A protein surface that mixes aromatic rings, charged side chains and exposed loop backbone poses a problem of chemical matching. A binder has to cover the oily parts while leaving the polar groups with partners as good as the water they give up. The surface here belonged to an Xre/MbcA/ParS-like antitoxin toxin-binding domain-containing protein from Alphaproteobacteria, and the binder was a helical miniprotein of 94 residues. Nothing was measured in the laboratory: the structures and all effects on binding were computed predictions.

Target sequence: MGDEKSDEQIVLDRVTPRFGSAEAAIKWFEEEPLPGLSGATAKQLVVQGRVREILDYIDAIDEGGYA

Starting binder sequence: SRELLEEFKKKLVEEVIELLAKLVDLSEEEVEELKKELEEIAEKSDSLKEALKKVVRRVREFVEEKVPEKEARAVLARVQFRAADVYMMYKKLQ

Predicted complex (target, then binder):
């Protein structure tokens, strides 16, 4: 199977450049509710199998620049 | 509607200030002063997207002045996500 990234690591890798550190990205991942995604944290969405929704959400923010 | 726009301009400022006060050690006076600045920026903006852009820009300047460089990027990122959430809620009601 080799080295496959978990869904959690995929999301963290995607946002870490914006936060500037893994620690800051993990804090957001675990703690920040996302009202646009049912008020769930990114961690909760990963547990629910909704990682594509998280990635689409991040894409939308990146495309908006600041939103 | 114009009423919805004004409601969400207020919400944008409120959410950003609330988050900053949790992340940065600010006096009550500093919080009120920044909030007044952000409210003026939002009032003068013709759209929520314009308000968001200008509010985040002012917050970036504020954070870079008040927060150590190592932490400033993370603080700003949290603010950017929170502001985007407000905008997305507004867009859902359009």
């Amino acid at each position: 199977m080799g080295d496959e990234k978990s869904d959690e690591q995929i999301v963290l890798d995607r946002v870490t450049p914006r936060f500037g550190s893994a620690e800051a990205a993990i804090k957001w991942f675990e703690e920040e509710p996302l009202p646009g995604l049912s008020g769930a944290t990114a961690k909760q969405l990963v547990v629910q199998g909704r990682v594509r929704e998280i990635l689409d959400y991040i894409d939308a923010i990146d495309e908006g620049g600041y939103a | 509607s114009r009423e919805l726009l004004e409601e969400f301009k207020k919400k944008l400022v409120e959410e950003v200030i609330e988050l900053l006060a949790k992340l940065v050690d600010l006096s009550e006076e500093e919080v009120e002063e920044l909030k007044k600045e952000l409210e003026e920026i939002a009032e003068k903006s013709d759209s929520l997207k314009e308000a968001l852009k200008k509010v985040v820009r002012r917050v970036r300047e504020f954070v870079e002045e008040k927060v150590p460089e190592k932490e400033a990027r993370a603080v700003l990122a949290r603010v950017q996500f929170r502001a985007a959430d407000v905008y997305m809620m507004y867009k859902k009601l359009q």

The starting design laid its fourth helix across the target's Arg18, Phe19, Trp28, Tyr57 and Ile61, and alongside a loop running from Glu32 to Leu37. Its third helix met the target's Tyr66. Each mutant was built on the running best and compared with it.

The first mutant changed glutamine 80 to asparagine and methionine 89 to glutamine, and the modelled interaction stayed about level. On the fourth helix, the shorter Asn80 lost a hydrogen bond to the target's Arg18, while Gln89 settled against the target's Gly36. These effects may have cancelled, or both may have been small. The starting design remained the running best.

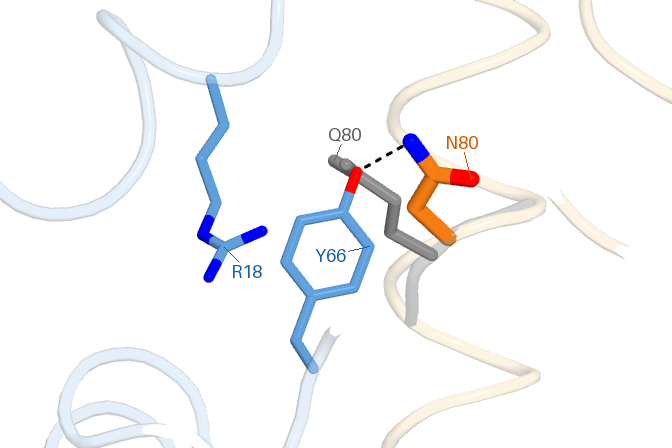
Glutamine 80 to asparagine near the target's Arg18 and Tyr66, with the old side chain gray, the new one orange and target residues blue, as in all the close-ups. Dashes in these pictures mark polar contacts in a single prediction; the text counts only contacts that most of the models share.

Changing arginine 78 to tyrosine and phenylalanine 81 to leucine made the modelled interaction much stronger. Arg78 had lain on the target's Phe19 and Trp28 and formed a salt bridge with Glu32; Tyr78 packed against all three. Leu81 kept the phenylalanine's contacts with Phe19, Trp28 and Ile61 but left Arg18 and Tyr57. Elsewhere, the binder's Lys22 paired with Glu32 and its Arg60 bonded to the backbone of the target's Ala67. A ring beside a smaller, flexible leucine plausibly fitted the aromatic patch better, though neither mutation could be credited alone. Both were carried forward.

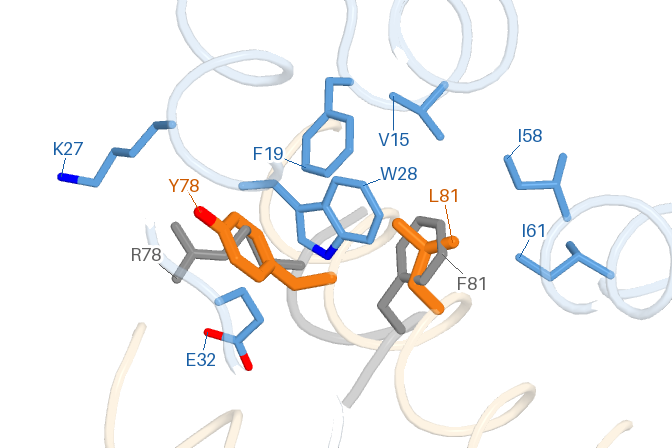
Arginine 78 to tyrosine and phenylalanine 81 to leucine among the target's Phe19, Trp28, Glu32 and Ile61.

With alanine 77 to leucine and tyrosine 78 to histidine, the modelled interaction became much weaker, and the binder could no longer be placed reliably. Ala77 had sat against the target's Arg18 and Phe19, where leucine may have been too bulky, and histidine offered a smaller, more polar ring to the aromatic patch. Without a dependable structure, both ideas remained conjecture.

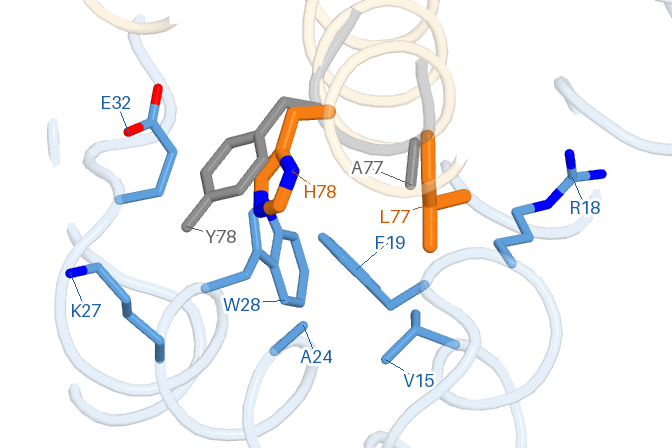
Alanine 77 to leucine and tyrosine 78 to histidine, overlaid on the earlier design's pose near the target's Arg18, Phe19 and Trp28.

Aspartate 85 to valine weakened the modelled interaction. Asp85, on the fourth helix, had packed against the target's Pro35 and Tyr57, hydrogen-bonding to Tyr57 and the backbone of Gly36. Valine touched Leu34 and Pro35, but its side chain cannot form hydrogen bonds, and this modest packing apparently did not repay their loss.

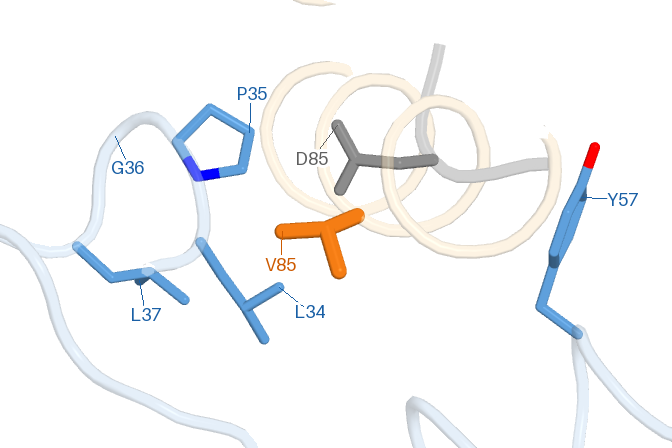
Aspartate 85 to valine beside the target's Leu34, Pro35, Gly36 and Tyr57.

The next mutant, aspartate 85 to alanine, also gave a weaker modelled interaction. The methyl group only grazed the target's Pro35 and Tyr57, sacrificing both hydrogen bonding and packing. A new salt bridge from the binder's Lys92 to the target's Glu53 did not appear to compensate.

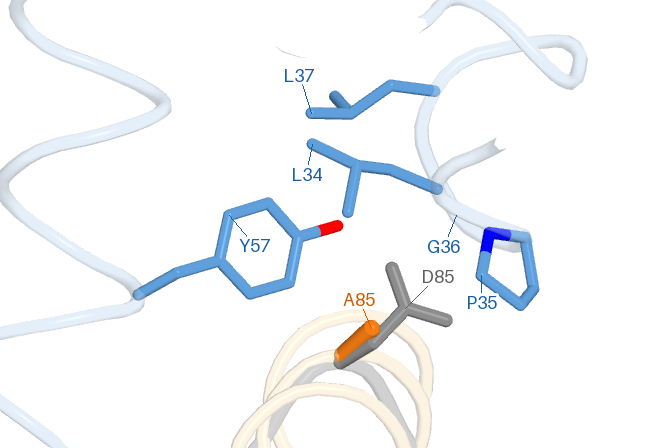
Aspartate 85 to alanine beside the target's Pro35, Gly36 and Tyr57.

After lysine 49 to asparagine, on the third helix, the modelled interaction grew stronger. Lys49 had by then only skimmed the target's Glu63, and Asn49 merely brushed Gly64, so direct contacts explained little. The benefit may have been indirect, since the binder's Val56 now packed on the target's Tyr66 and its Gln80 bonded to that residue's backbone. This mutant became the running best.

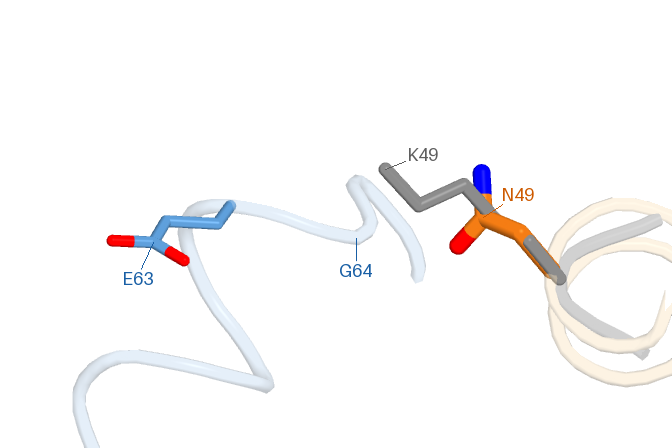
Lysine 49 to asparagine near the target's Glu63 and Gly64.

Combining alanine 83 to leucine with alanine 84 to glycine left the modelled interaction weaker. Leu83, like the alanine, hardly reached the target's Tyr66. Gly84 kept a backbone hydrogen bond to Tyr66 but lost the methyl group that had rested on the target's Tyr57 and Ile61. The binder's Arg60 and Gln80 also released the target's tail, Tyr66 and Ala67. Glycine tends to loosen helices as well, making it the likelier, though unproven, cause.

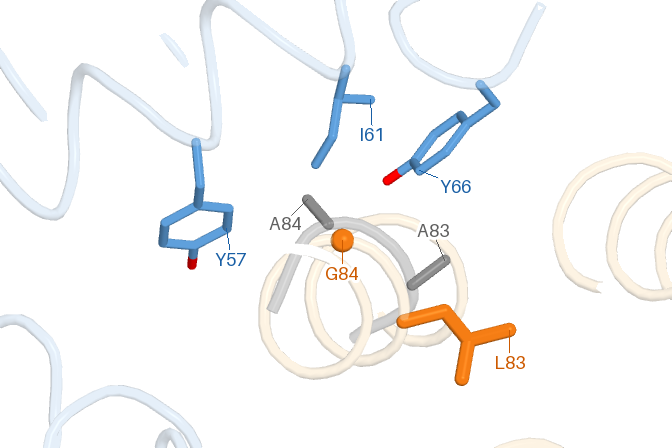
Alanine 83 to leucine and alanine 84 to glycine near the target's Tyr57, Ile61 and Tyr66.

Tyrosine 87 to valine made the modelled interaction far weaker. Tyr87 had only just reached the target's Ala60, and valine made similarly faint contact with Tyr66, while the binder's Val56 lost its packing on Tyr66. Those changes hardly accounted for so large a drop. The ring may have supported the binder's own helices, a job for which a short, branched valine is poorly suited.

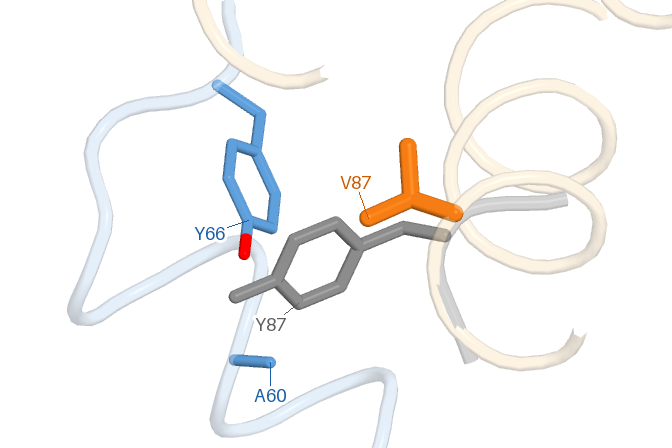
Tyrosine 87 to valine near the target's Ala60 and Tyr66.

When leucine 81 to lysine was paired with alanine 84 to leucine, the modelled interaction weakened sharply and no trustworthy arrangement of the complex emerged. Lysine would have brought a charge among the target's Phe19, Trp28 and Ile61, and leucine might have crowded Tyr57 and Ile61 where alanine had fitted. Either could have been responsible.

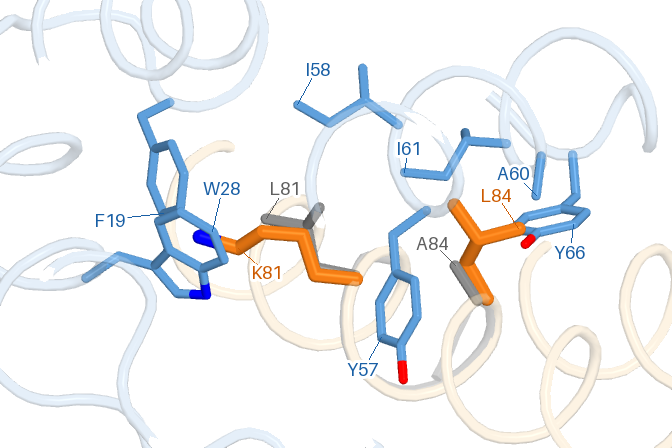
Leucine 81 to lysine and alanine 84 to leucine, overlaid on the earlier design's pose among the target's Phe19, Trp28, Tyr57 and Ile61.

Lysine 22 to arginine, on the first helix, produced a much stronger modelled interaction. In the running best, Lys22 no longer held a consistent contact with the target, whereas Arg22 formed a salt bridge with Glu32. Arginine reaches slightly farther and can engage both oxygens of a carboxylate, which probably steadied the pairing. The binder's Ala83 also came to rest on the target's Tyr66. The mutation was kept.

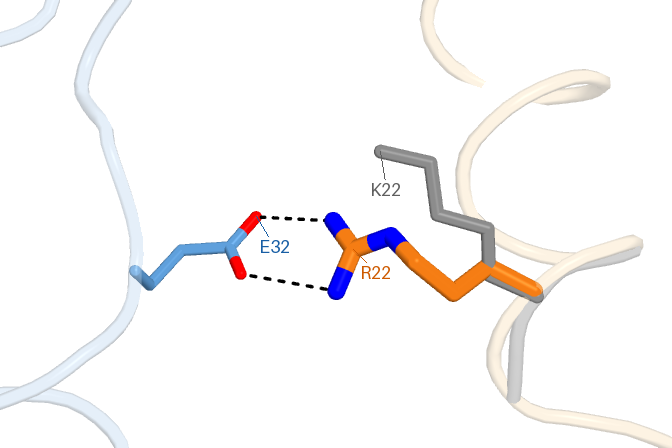
Lysine 22 to arginine beside the target's Glu32.

Arginine 82 to tyrosine left the modelled interaction much weaker. Arg82, on the fourth helix, had formed its own salt bridge with the target's Glu32 and packed on Pro35. Tyrosine still touched both and hydrogen-bonded to Glu32, suggesting that the positive charge mattered beyond simple contact. The binder's Tyr87 and Met88 also slipped off the target's Ala60 and Tyr57.

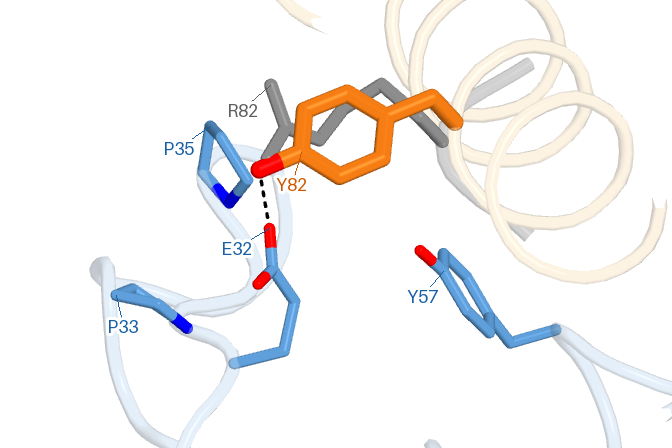
Arginine 82 to tyrosine near the target's Glu32, Pro33 and Pro35.

Aspartate 85 to isoleucine together with methionine 89 to arginine left the modelled interaction essentially unchanged. Ile85 gave up the aspartate's hydrogen bonds but packed on the target's Leu34, Pro35 and Tyr57. Arg89 lay against Gly36, as methionine had, and also bonded to its backbone. Fuller packing and a replacement hydrogen bond may together have offset the loss of aspartate. Neither mutation was adopted.

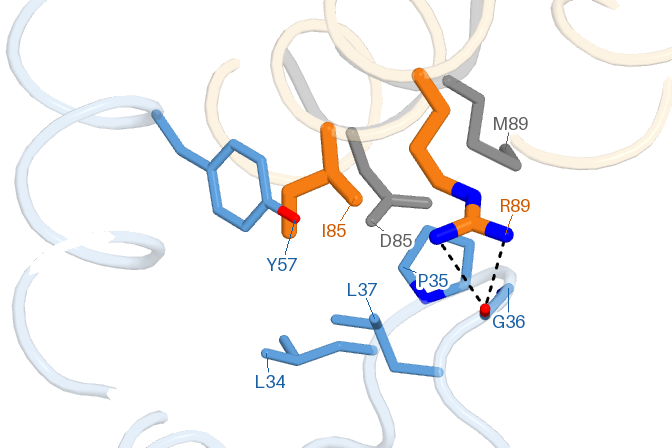
Aspartate 85 to isoleucine and methionine 89 to arginine along the target's Leu34, Pro35, Gly36 and Tyr57.

For leucine 52 to tyrosine with methionine 89 to tyrosine, the modelled interaction was far weaker. Leu52, on the third helix, had packed on the target's Tyr66; Tyr52 instead met Glu63 and Gly64 and bonded to the backbone of Ala60. Tyr89 simply stayed against the target's Gly36. The binder's Arg60 and Gln80 lost their bonds to the target's tail, so the larger residue at 52 may have displaced it, although Tyr89 could have contributed.

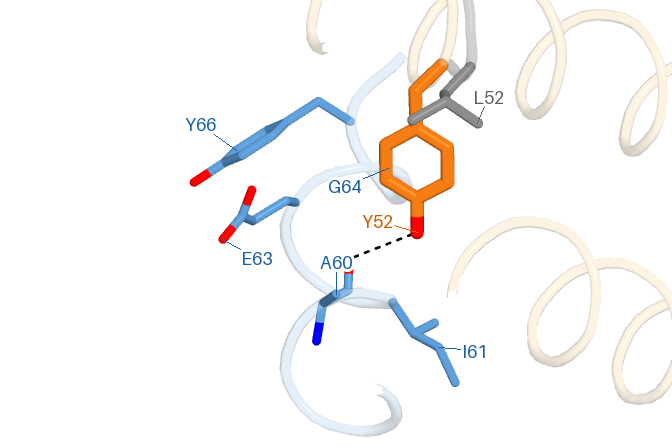
Leucine 52 to tyrosine near the target's Ala60, Glu63, Gly64 and Tyr66.

Aspartate 85 to glycine weakened the modelled interaction greatly. With no side chain, the position scarcely met the target's Gly36 and Tyr57. The binder's Leu81 backbone and Lys92 picked up hydrogen bonds to Tyr57 and Gly36, respectively, but these seemed a poor exchange for an emptied site and a more flexible helix.

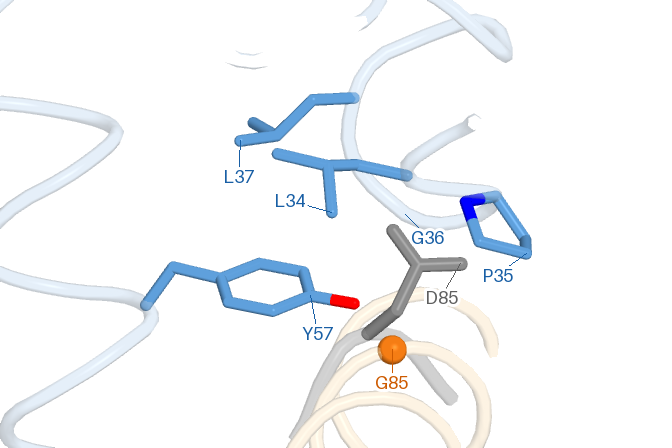
Aspartate 85 to glycine beside the target's Pro35, Gly36 and Tyr57.

A mutant carrying leucine 19 to lysine and asparagine 49 to arginine had a much weaker modelled interaction. On the binder's first helix, Leu19 had only brushed the target's Glu32. Lys19 formed a salt bridge with it, but the bridge from Arg22 disappeared, as though the two competed. Arg49 remained at the fringe, grazing the target's Gly65, and the binder's Leu52 and Arg60 lost hold of the tail. The two mutations' effects could not be separated.

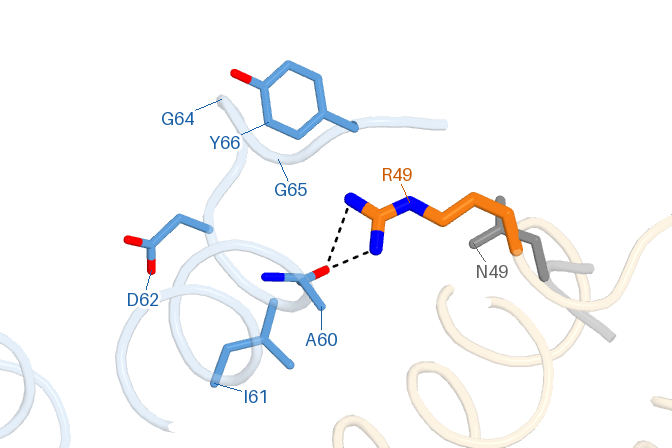
Asparagine 49 to arginine near the target's Gly64, Gly65 and Tyr66.

With leucine 81 to asparagine, the modelled interaction became far weaker. Asn81 hydrogen-bonded to the target's Arg18 and still touched Trp28, but lost Phe19 and Ile61. The neighbouring Gln80 let go of Arg18 and the target's tail. Consistent with the mutant containing Lys81, this suggested that the patch needed a nonpolar occupant more than a hydrogen bond.

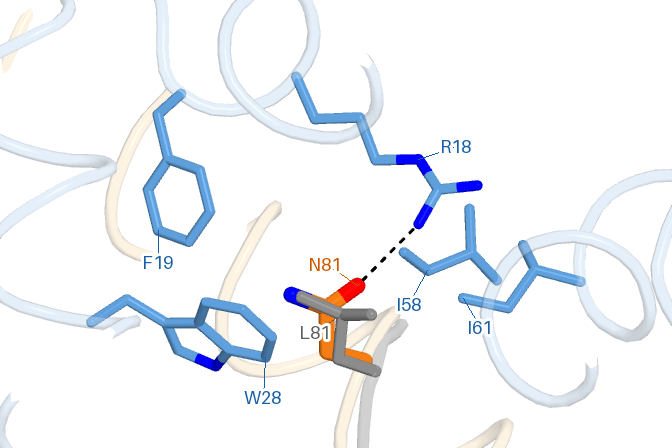
Leucine 81 to asparagine among the target's Arg18, Phe19, Trp28 and Ile61.

Asparagine 49 to histidine plus arginine 82 to tryptophan also weakened the modelled interaction substantially. His49 improved on the asparagine's faint contacts, packing on the target's Gly64 and Tyr66 and bonding to the Gly64 backbone. Trp82, however, abandoned Glu32 and Pro35 and only skimmed Tyr57, to which the binder's Asp85 no longer bonded. The earlier result with Tyr82 made the missing arginine the main suspect.

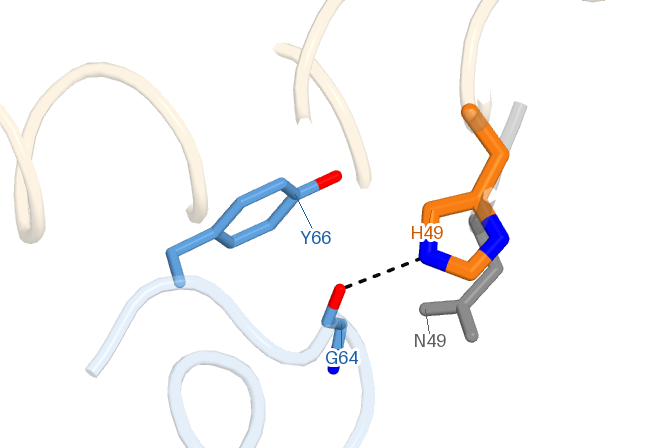
Asparagine 49 to histidine beside the target's Gly64 and Tyr66.

Alanine 77 to leucine returned alongside aspartate 85 to glutamate, and the modelled interaction was much weaker. Leu77 still packed on the target's Arg18 and Phe19, but the binder's Arg73 came off Phe19 and Gly20 and its Gln80 lost the bond to Arg18, hinting at crowding. The longer Glu85 kept the bond to the target's Gly36 backbone but missed the one to Tyr57. Both mutants containing Leu77 fared poorly, though it was never tested alone.

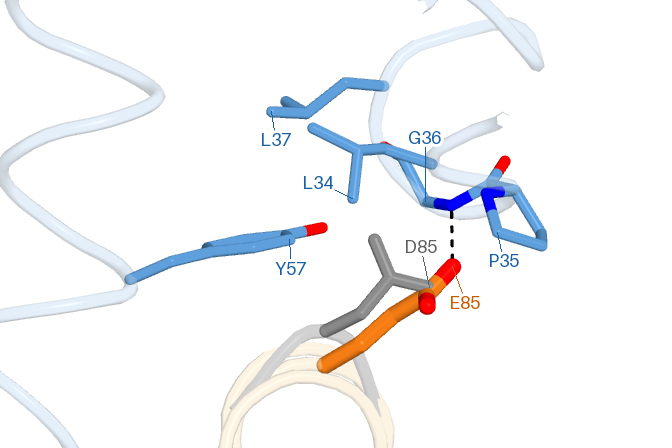
Aspartate 85 to glutamate beside the target's Pro35, Gly36 and Tyr57.

Glutamine 80 to glutamate gave a far weaker modelled interaction. Gln80 had bonded to the target's Arg18 and Tyr66 backbone while packing on Ile61 and Ala67. Glu80 made a salt bridge with Arg18 but lost the rest, and the binder's Arg60 and Ala83 also released the tail. Unlike an amide, a carboxylate cannot donate a hydrogen bond, and its charge may have been unwelcome beside the tail. The level result with Asn80 had come in the starting design, where Gln80 did not yet engage the tail.

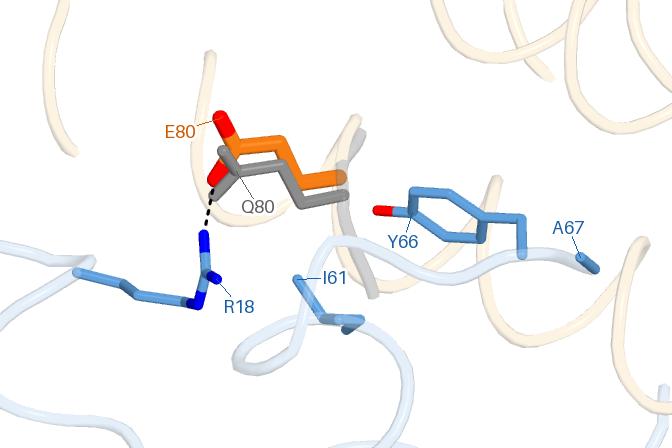
Glutamine 80 to glutamate near the target's Arg18, Ile61, Tyr66 and Ala67.

The best design overall therefore combined arginine 78 to tyrosine, phenylalanine 81 to leucine, lysine 49 to asparagine and lysine 22 to arginine. Its modelled interaction was much stronger than that of the starting design, and its interface was predicted with confidence.

Final binder sequence: SRELLEEFKKKLVEEVIELLARLVDLSEEEVEELKKELEEIAEKSDSLNEALKKVVRRVREFVEEKVPEKEARAVLAYVQLRAADVYMMYKKLQ

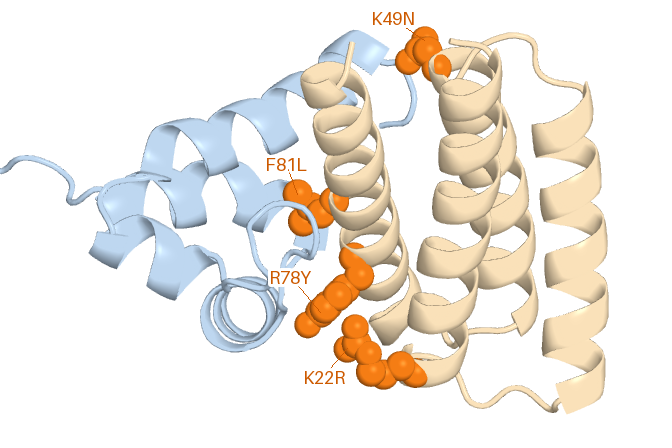
The whole final complex, with the target pale blue, the binder pale orange and side chains that differ from the start shown as orange spheres.

For this target, the predictions favored covering Phe19, Trp28 and Ile61 with an aromatic ring at binder position 78 and a medium-sized nonpolar residue at 81. Alanine suited the flanking positions 77 and 84, although alternatives there were tried only in pairs. The target's Glu32 was best served by arginines at 22 and 82. Its Gly36 and Tyr57 suited a short hydrogen-bonding aspartate at 85, matched only by isoleucine accompanied by Arg89. The target's tail was held by nonpolar Leu52 and Val56 and by hydrogen bonds from Arg60 and a neutral Gln80. Asparagine was preferred to lysine at 49, and tyrosine to valine at 87, despite little direct contact.

The predictions argued against polar residues at 81, aromatic replacements at 82, a negative charge at 80, small side chains at 85 and glycine within the fourth helix. They also discouraged added bulk at 52, 77 and 84, on less direct evidence. A new hydrogen bond or salt bridge repeatedly failed to strengthen the modelled interaction when it came at the expense of contacts already in place.